Side-chain replacements in a nanobody against an MpsC domain protein

The target was the Na+-translocating membrane potential-generating system MpsC domain-containing protein from Pleurocapsales.

Target sequence: MNKKVIRTKEIENLLSQKIRDAYQDRLEHKLDKVSYKLFDHTLVVMLEGITTSPEKVLRNNDRIYLANQVREVIDNVMQSQIQEIIEEVFDIKVVDFLSDTTIDNNLTGAIAIFEFKPNSI

Starting nanobody, numbered sequentially along the chain: QVQLVESGGGLVRTGGSLRLSCAASGSLYLIYSMKWYRQAPGLQREWIATILGEENRYYASSVEGRFTGSRENEETVYLYLNNLEPEDTAVYYCEVKDVLLSERYWGQGTQVTVSS

Co-folded model of the target and the binder:
Amino acid sequence: MNKKVIRTKEIENLLSQKIRDAYQDRLEHKLDKVSYKLFDHTLVVMLEGITTSPEKVLRNNDRIYLANQVREVIDNVMQSQIQEIIEEVFDIKVVDFLSDTTIDNNLTGAIAIFEFKPNSI
Amino acid sequence: QVQLVESGGGLVRTGGSLRLSCAASGSLYLIYSMKWYRQAPGLQREWIATILGEENRYYASSVEGRFTGSRENEETVYLYLNNLEPEDTAVYYCEVKDVLLSERYWGQGTQVTVSS
Repeated sequence: MNKKVIRTKEIENLLSQKIRDAYQDRLEHKLDKVSYKLFDHTLVVMLEGITTSPEKVLRNNDRIYLANQVREVIDNVMQSQIQEIIEEVFDIKVVDFLSDTTIDNNLTGAIAIFEFKPNSI
Repeated sequence: QVQLVESGGGLVRTGGSLRLSCAASGSLYLIYSMKWYRQAPGLQREWIATILGEENRYYASSVEGRFTGSRENEETVYLYLNNLEPEDTAVYYCEVKDVLLSERYWGQGTQVTVSS
């Protein structure tokens, strides 16, 4: 008989947990930190600690082009997972999703644009 | 198990105000988004407001500036209807999704009638 209404901190923890689980399940990789900020119709998500060990090996051996190709594939696969998680957690449709990774800063940034009007109206 | 109950509807004159409430009975675990809809006779249900978390509120253009959603506590959400017009006459519903259980719940609605 537990009643629970989500506060912002609790939703942030849930979002972080689901994103971490996705990286662990898909890449066997542990993120350092997940944070977010909701502004108007826009959710900004920041992922810290995204560079995988294979990518570090490739870059350390001057295989930069190959490391970039690996990163692009990782980002594309994870982008759809992150978008699905956001839609589930916030119960909201994402109409645009943009992400990019700055390897030097070990950081992926993502921007989700929300649509609050349900499709089935 | 879980029931949503809308209340606070009634008959008001044009320009009047009402406060609708949506309260849950039963066990809800993780609710982040609460939505308000209305349905006028013979029309499809219309989304009018989303109350997202503690601070974010979004409204359909037809009611923006006149309607305000608020969260009173863990169990109750309000929708303040101001400057009501006859076109606002409808049955008003709330909807929630329990994110942990992945289940949606609807109330039975509360009637709002705005007279000239």

Every structure and outcome here was computed, and none was measured.

Design 1. The replacement I31G in CDR1 was predicted to be deleterious. The binder's Ile31 had only grazed target Val5 and Ile6, yet with glycine no reliable complex emerged. Such light contacts did not explain the loss, though glycine may have loosened the loop.

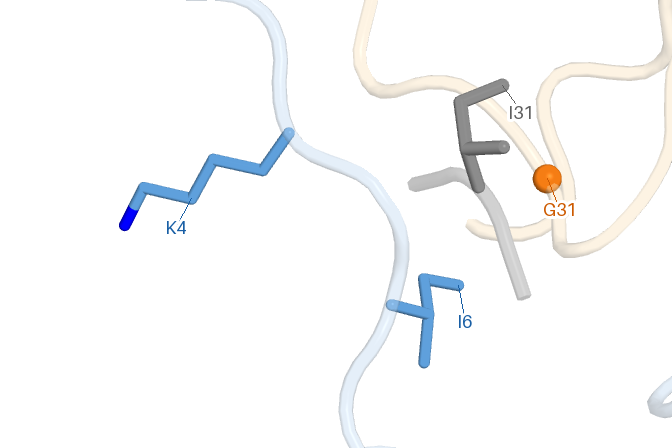
I31G near target Lys4 and Ile6, with the old side chain in gray, the new in orange and target residues in blue. The close-ups each come from a single predicted structure, whose polar contacts are dashed; the discussion ignores those that don't recur across predictions.

Design 2. With K35S in CDR1, the nanobody was far less likely to bind than the starting design, by the model. Its Lys35 had formed a salt bridge with target Asp91 and a hydrogen bond to that residue's backbone. Short, uncharged serine could not supply the bridge and probably could not reach the backbone.

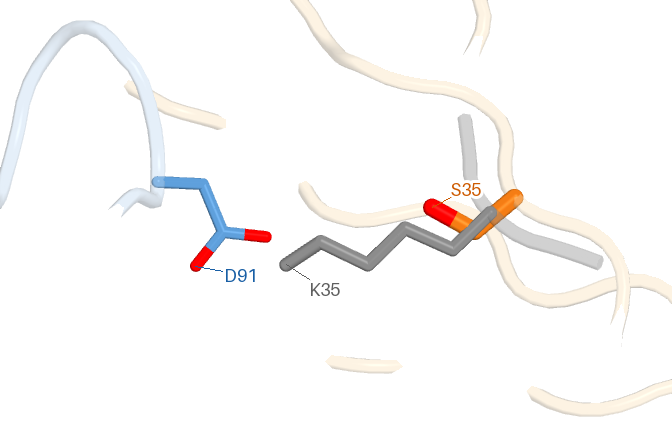
K35S laid onto the earlier pose, beside target Asp91.

Design 3. Combining Y29T, L30E, E54W and R104S was expected to give a much weaker binder. The nanobody's Leu30 had rested against target Ile6 and Leu14, and its Arg104 had paired with target Asp91, while the other two positions made little contact. A charge on a hydrophobic patch and a lost salt bridge were both plausible causes.

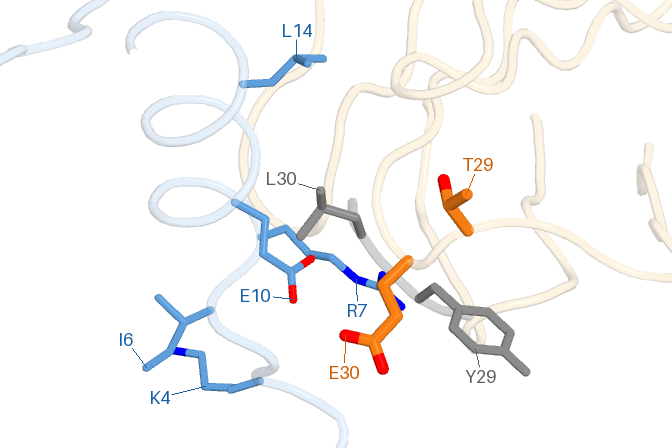
L30E and Y29T near target Lys4, Ile6, Arg7, Glu10 and Leu14.

Design 4. Together, S33D, K97R, S102K and E103Q were predicted to be strongly deleterious. The binder's Ser33 had brushed target Phe90 and Asp91, and its Lys97 had lain against that same aspartate. An acid at position 33 may have been repelled there, although its effect could not be separated from the three CDR3 replacements.

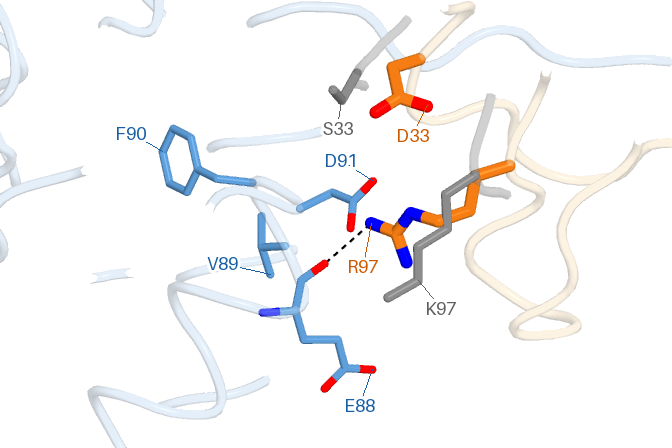
K97R and S33D near target Glu88, Val89, Phe90 and Asp91.

Design 5. S33G alone was predicted to be neutral and was not kept. Faint contacts with target Phe90 and Asp91 gave way to an equally faint one with target Ile6, suggesting that the serine had contributed little.

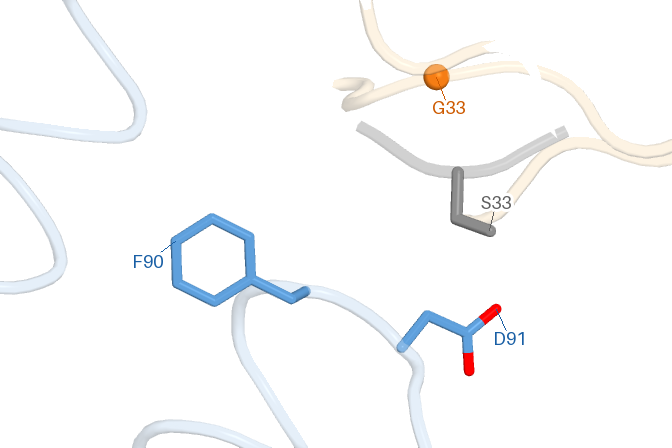
S33G beside target Phe90 and Asp91.

Design 6. R104I in CDR3 made binding less likely, by the model, so the starting design remained the running best. Isoleucine could not reproduce the arginine's salt bridge with target Asp91. As in design 2, this aspartate appeared to favor positively charged partners.

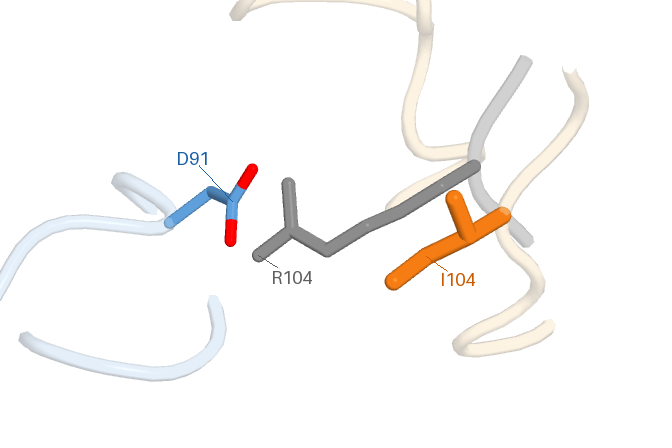
R104I beside target Asp91.

Design 7. A much weaker binder was expected from I31V, Y32R, Y58P and S102A. The nanobody's Tyr32 had nestled against target Ile11 and Phe90, a nonpolar setting poorly suited to arginine. Its Tyr58 had contacted target Asp40, His41 and Phe116, and proline there could have distorted the backbone. Any of the four replacements might have contributed.

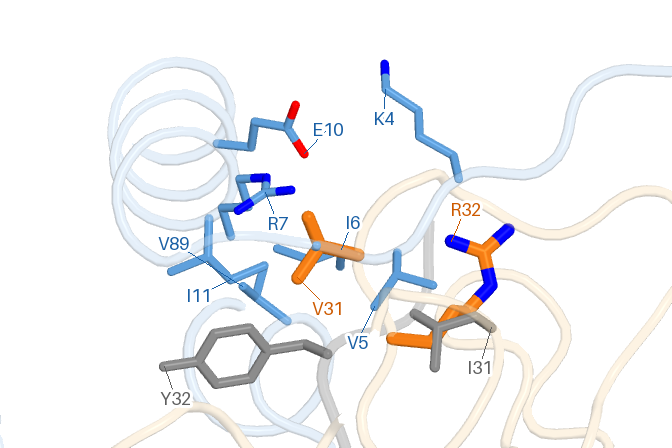
Y32R and I31V laid onto the earlier pose, near target residues including Ile6, Arg7, Ile11 and Val89.

Design 8. N56H in CDR2 was predicted to be beneficial, and this design became the running best. Whereas asparagine had scarcely reached target Leu38, histidine lay against it and hydrogen-bonded to its backbone. A ring with polar nitrogens could plausibly serve both the side chain and the backbone of this target strand.

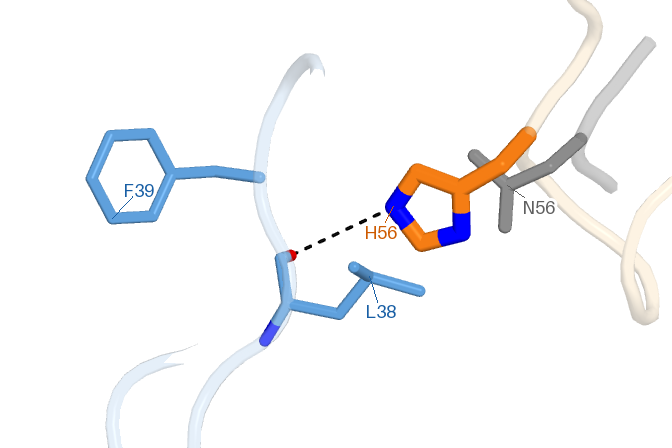
N56H beside target Leu38 and Phe39.

Design 9. Adding S33N, Y58G, K97L and S102K made binding more likely, by the model, and all four were carried forward. The binder's Asn33 hydrogen-bonded to the backbone of target Phe90 and Asp91, and its Lys102 turned a hydrogen bond with target Glu88 into a salt bridge. Its Leu97 stayed against target Asp91 but lacked lysine's bond to the Glu88 backbone. Glycine at 58 gave up the tyrosine's broad contacts, and in a shifted pose the binder's Thr50 gained a hydrogen bond to the backbone of target Phe116. No single replacement could be credited.

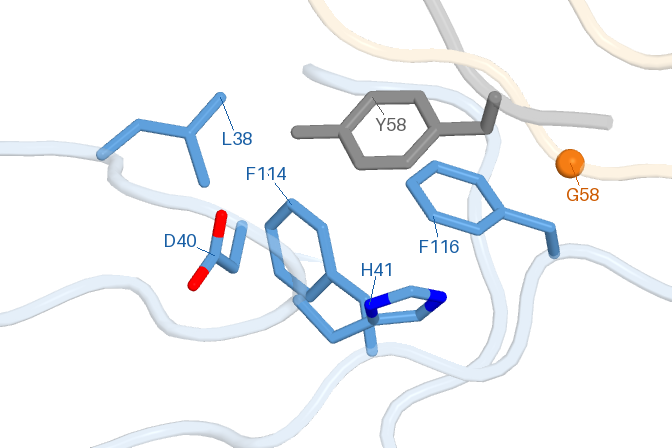
Y58G near target Leu38, Asp40, His41, Phe114 and Phe116.

Design 10. The set N33M, H56M, L97N and V99R was predicted to be highly deleterious relative to the new running best. Methionine side chains could not stand in as hydrogen-bond donors for the binder's Asn33 and His56, both of which had bonded to the target backbone. Arginine also brought charge to where the binder's Val99 had met target Leu14 and Val89. Which change mattered most was unresolved.

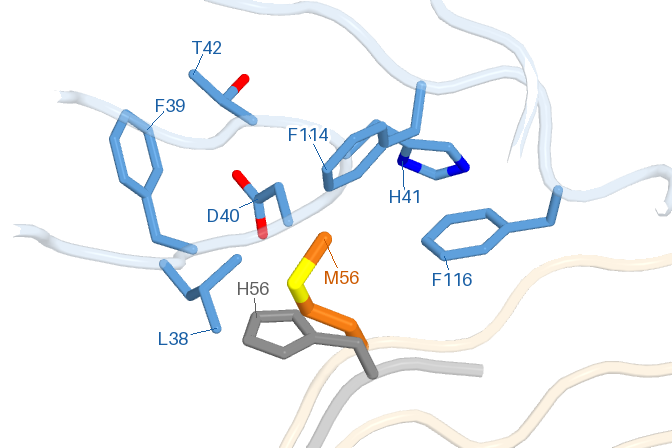
H56M near target residues including Leu38, Phe39, Asp40 and Phe116.

Design 11. The reversion H56N left predicted binding about the same, and histidine stayed. Asparagine now touched target Leu38 and, like histidine, hydrogen-bonded to the backbone of target Asp40. The advantage seen in design 8 therefore seemed to depend on the surrounding residues and pose.

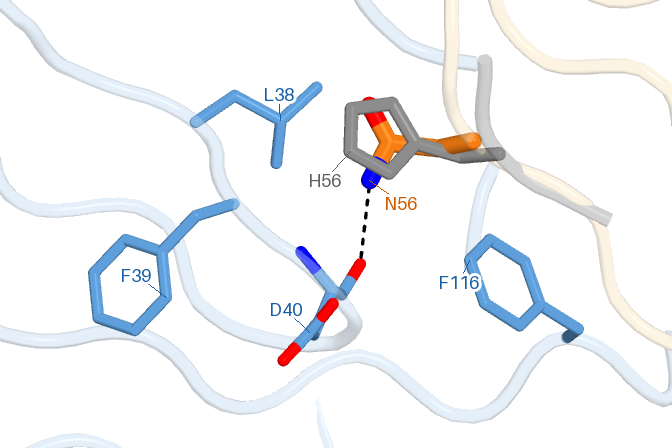
H56N near target Leu38, Phe39, Asp40 and Phe116.

Design 12. L97R in CDR3 was predicted to be neutral, so leucine was retained. Arginine kept the contact with target Asp91 and added a hydrogen bond to the backbone of target Glu88, to no evident advantage. Its tolerance here hinted that the loss in design 4 had other causes.

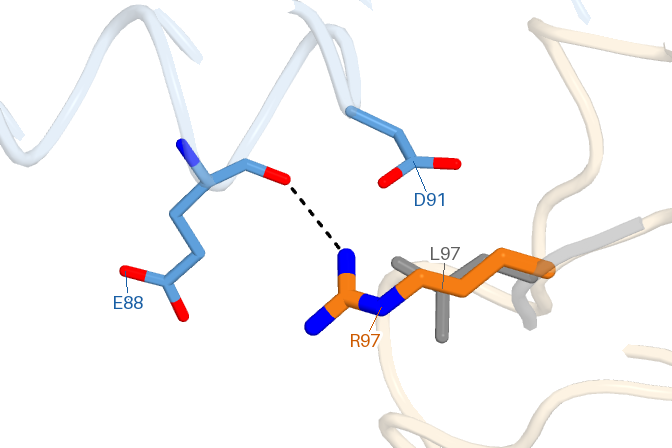
L97R beside target Glu88 and Asp91.

Design 13. With T50F in CDR2, the nanobody was expected to be a weaker binder. Phenylalanine pressed against target Ile92 and Phe116 but lost threonine's hydrogen bond to the Phe116 backbone. The pose moved, and the binder's Trp47 came away from target Lys117 and Pro118. The added hydrophobic contact apparently did not repay these losses.

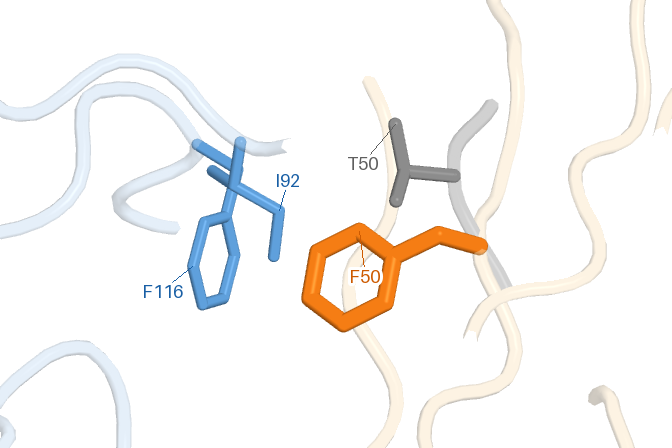
T50F beside target Ile92 and Phe116.

Design 14. N33I made the nanobody far less likely to bind, by the model. Asparagine's amide had suited the backbone of target Phe90 and Asp91, whereas isoleucine offered branched bulk with no polar group. Since glycine had been tolerated earlier, crowding may have added to the cost of the lost hydrogen bonds.

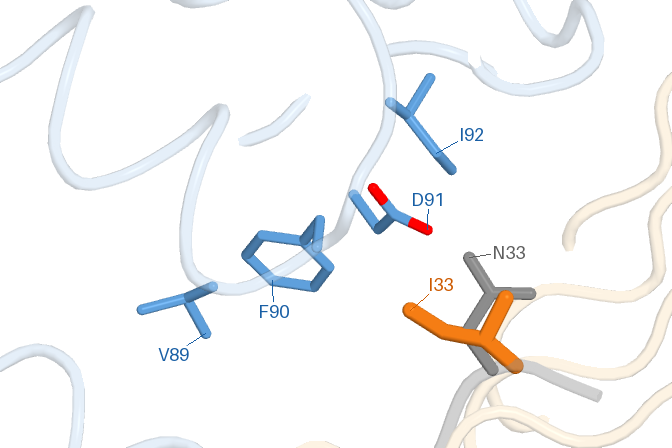
N33I near target Val89, Phe90, Asp91 and Ile92.

Design 15. The prediction for H56Y was deleterious. Tyrosine still contacted target Leu38 and Phe39, but the backbone hydrogen bond moved from target Asp40 to Leu38 and the nanobody changed position. The larger ring may have fitted less well than histidine or asparagine.

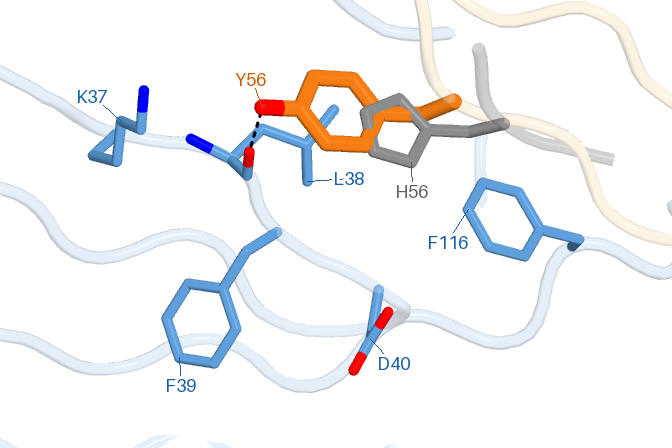
H56Y near target Lys37, Leu38, Phe39, Asp40 and Phe116.

Design 16. Y29S in CDR1 was expected to give a stronger binder and was kept. Tyrosine had made no lasting target contact, while serine's backbone hydrogen-bonded to target Arg7. The binder's Tyr32 gained contacts with target Ile6 and Thr8, although some contacts elsewhere were lost. Because the new bond used the main chain, the smaller residue probably helped by letting the loop settle differently.

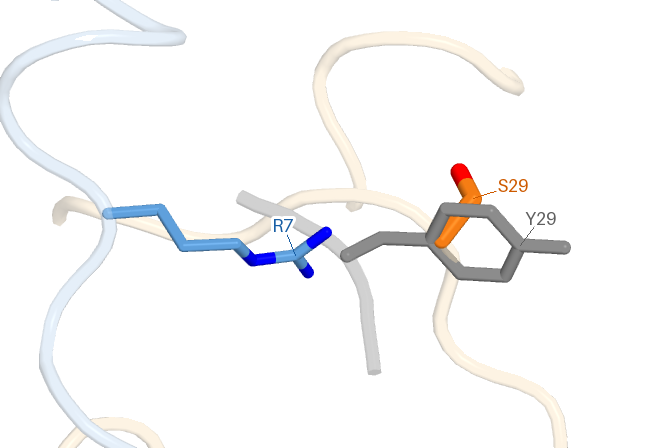
Y29S beside target Arg7.

Design 16 was the best overall, carrying Y29S, S33N, N56H, Y58G, K97L and S102K. By the model, it was far more likely to bind than the starting nanobody, and its interface was predicted with confidence.

Final sequence: QVQLVESGGGLVRTGGSLRLSCAASGSLSLIYNMKWYRQAPGLQREWIATILGEEHRGYASSVEGRFTGSRENEETVYLYLNNLEPEDTAVYYCEVLDVLLKERYWGQGTQVTVSS

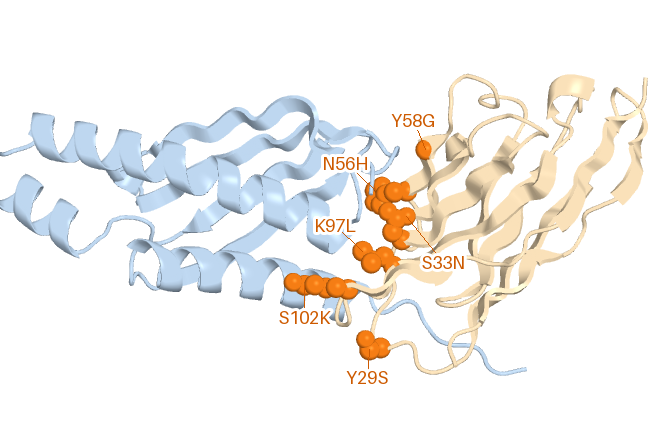
The whole final complex, with the target in pale blue, the binder in pale orange and side chains that differ from the start as orange spheres.

The predictions favored a binder that surrounded target Asp91, with positive charge from Lys35 and Arg104 and a compact amide at position 33 to bond with the adjacent backbone. They also favored keeping the binder's Leu30, Tyr32 and Val99 against the nonpolar helical surface around target Ile11, Leu14 and Phe90, although these positions were changed only in groups. Near target Phe116 and Leu38, the preferred binder had Trp47, a small hydroxyl-bearing threonine at 50, and histidine or asparagine at 56. Serine was preferred to tyrosine at 29, while 97 accepted leucine or arginine. The changes to avoid, by the same predictions, were removing the positive charge at 35 or 104, placing isoleucine at 33 or glycine at 31, putting large aromatic rings at 50 or 56 and, less certainly, adding charge at 30, 32 or 99.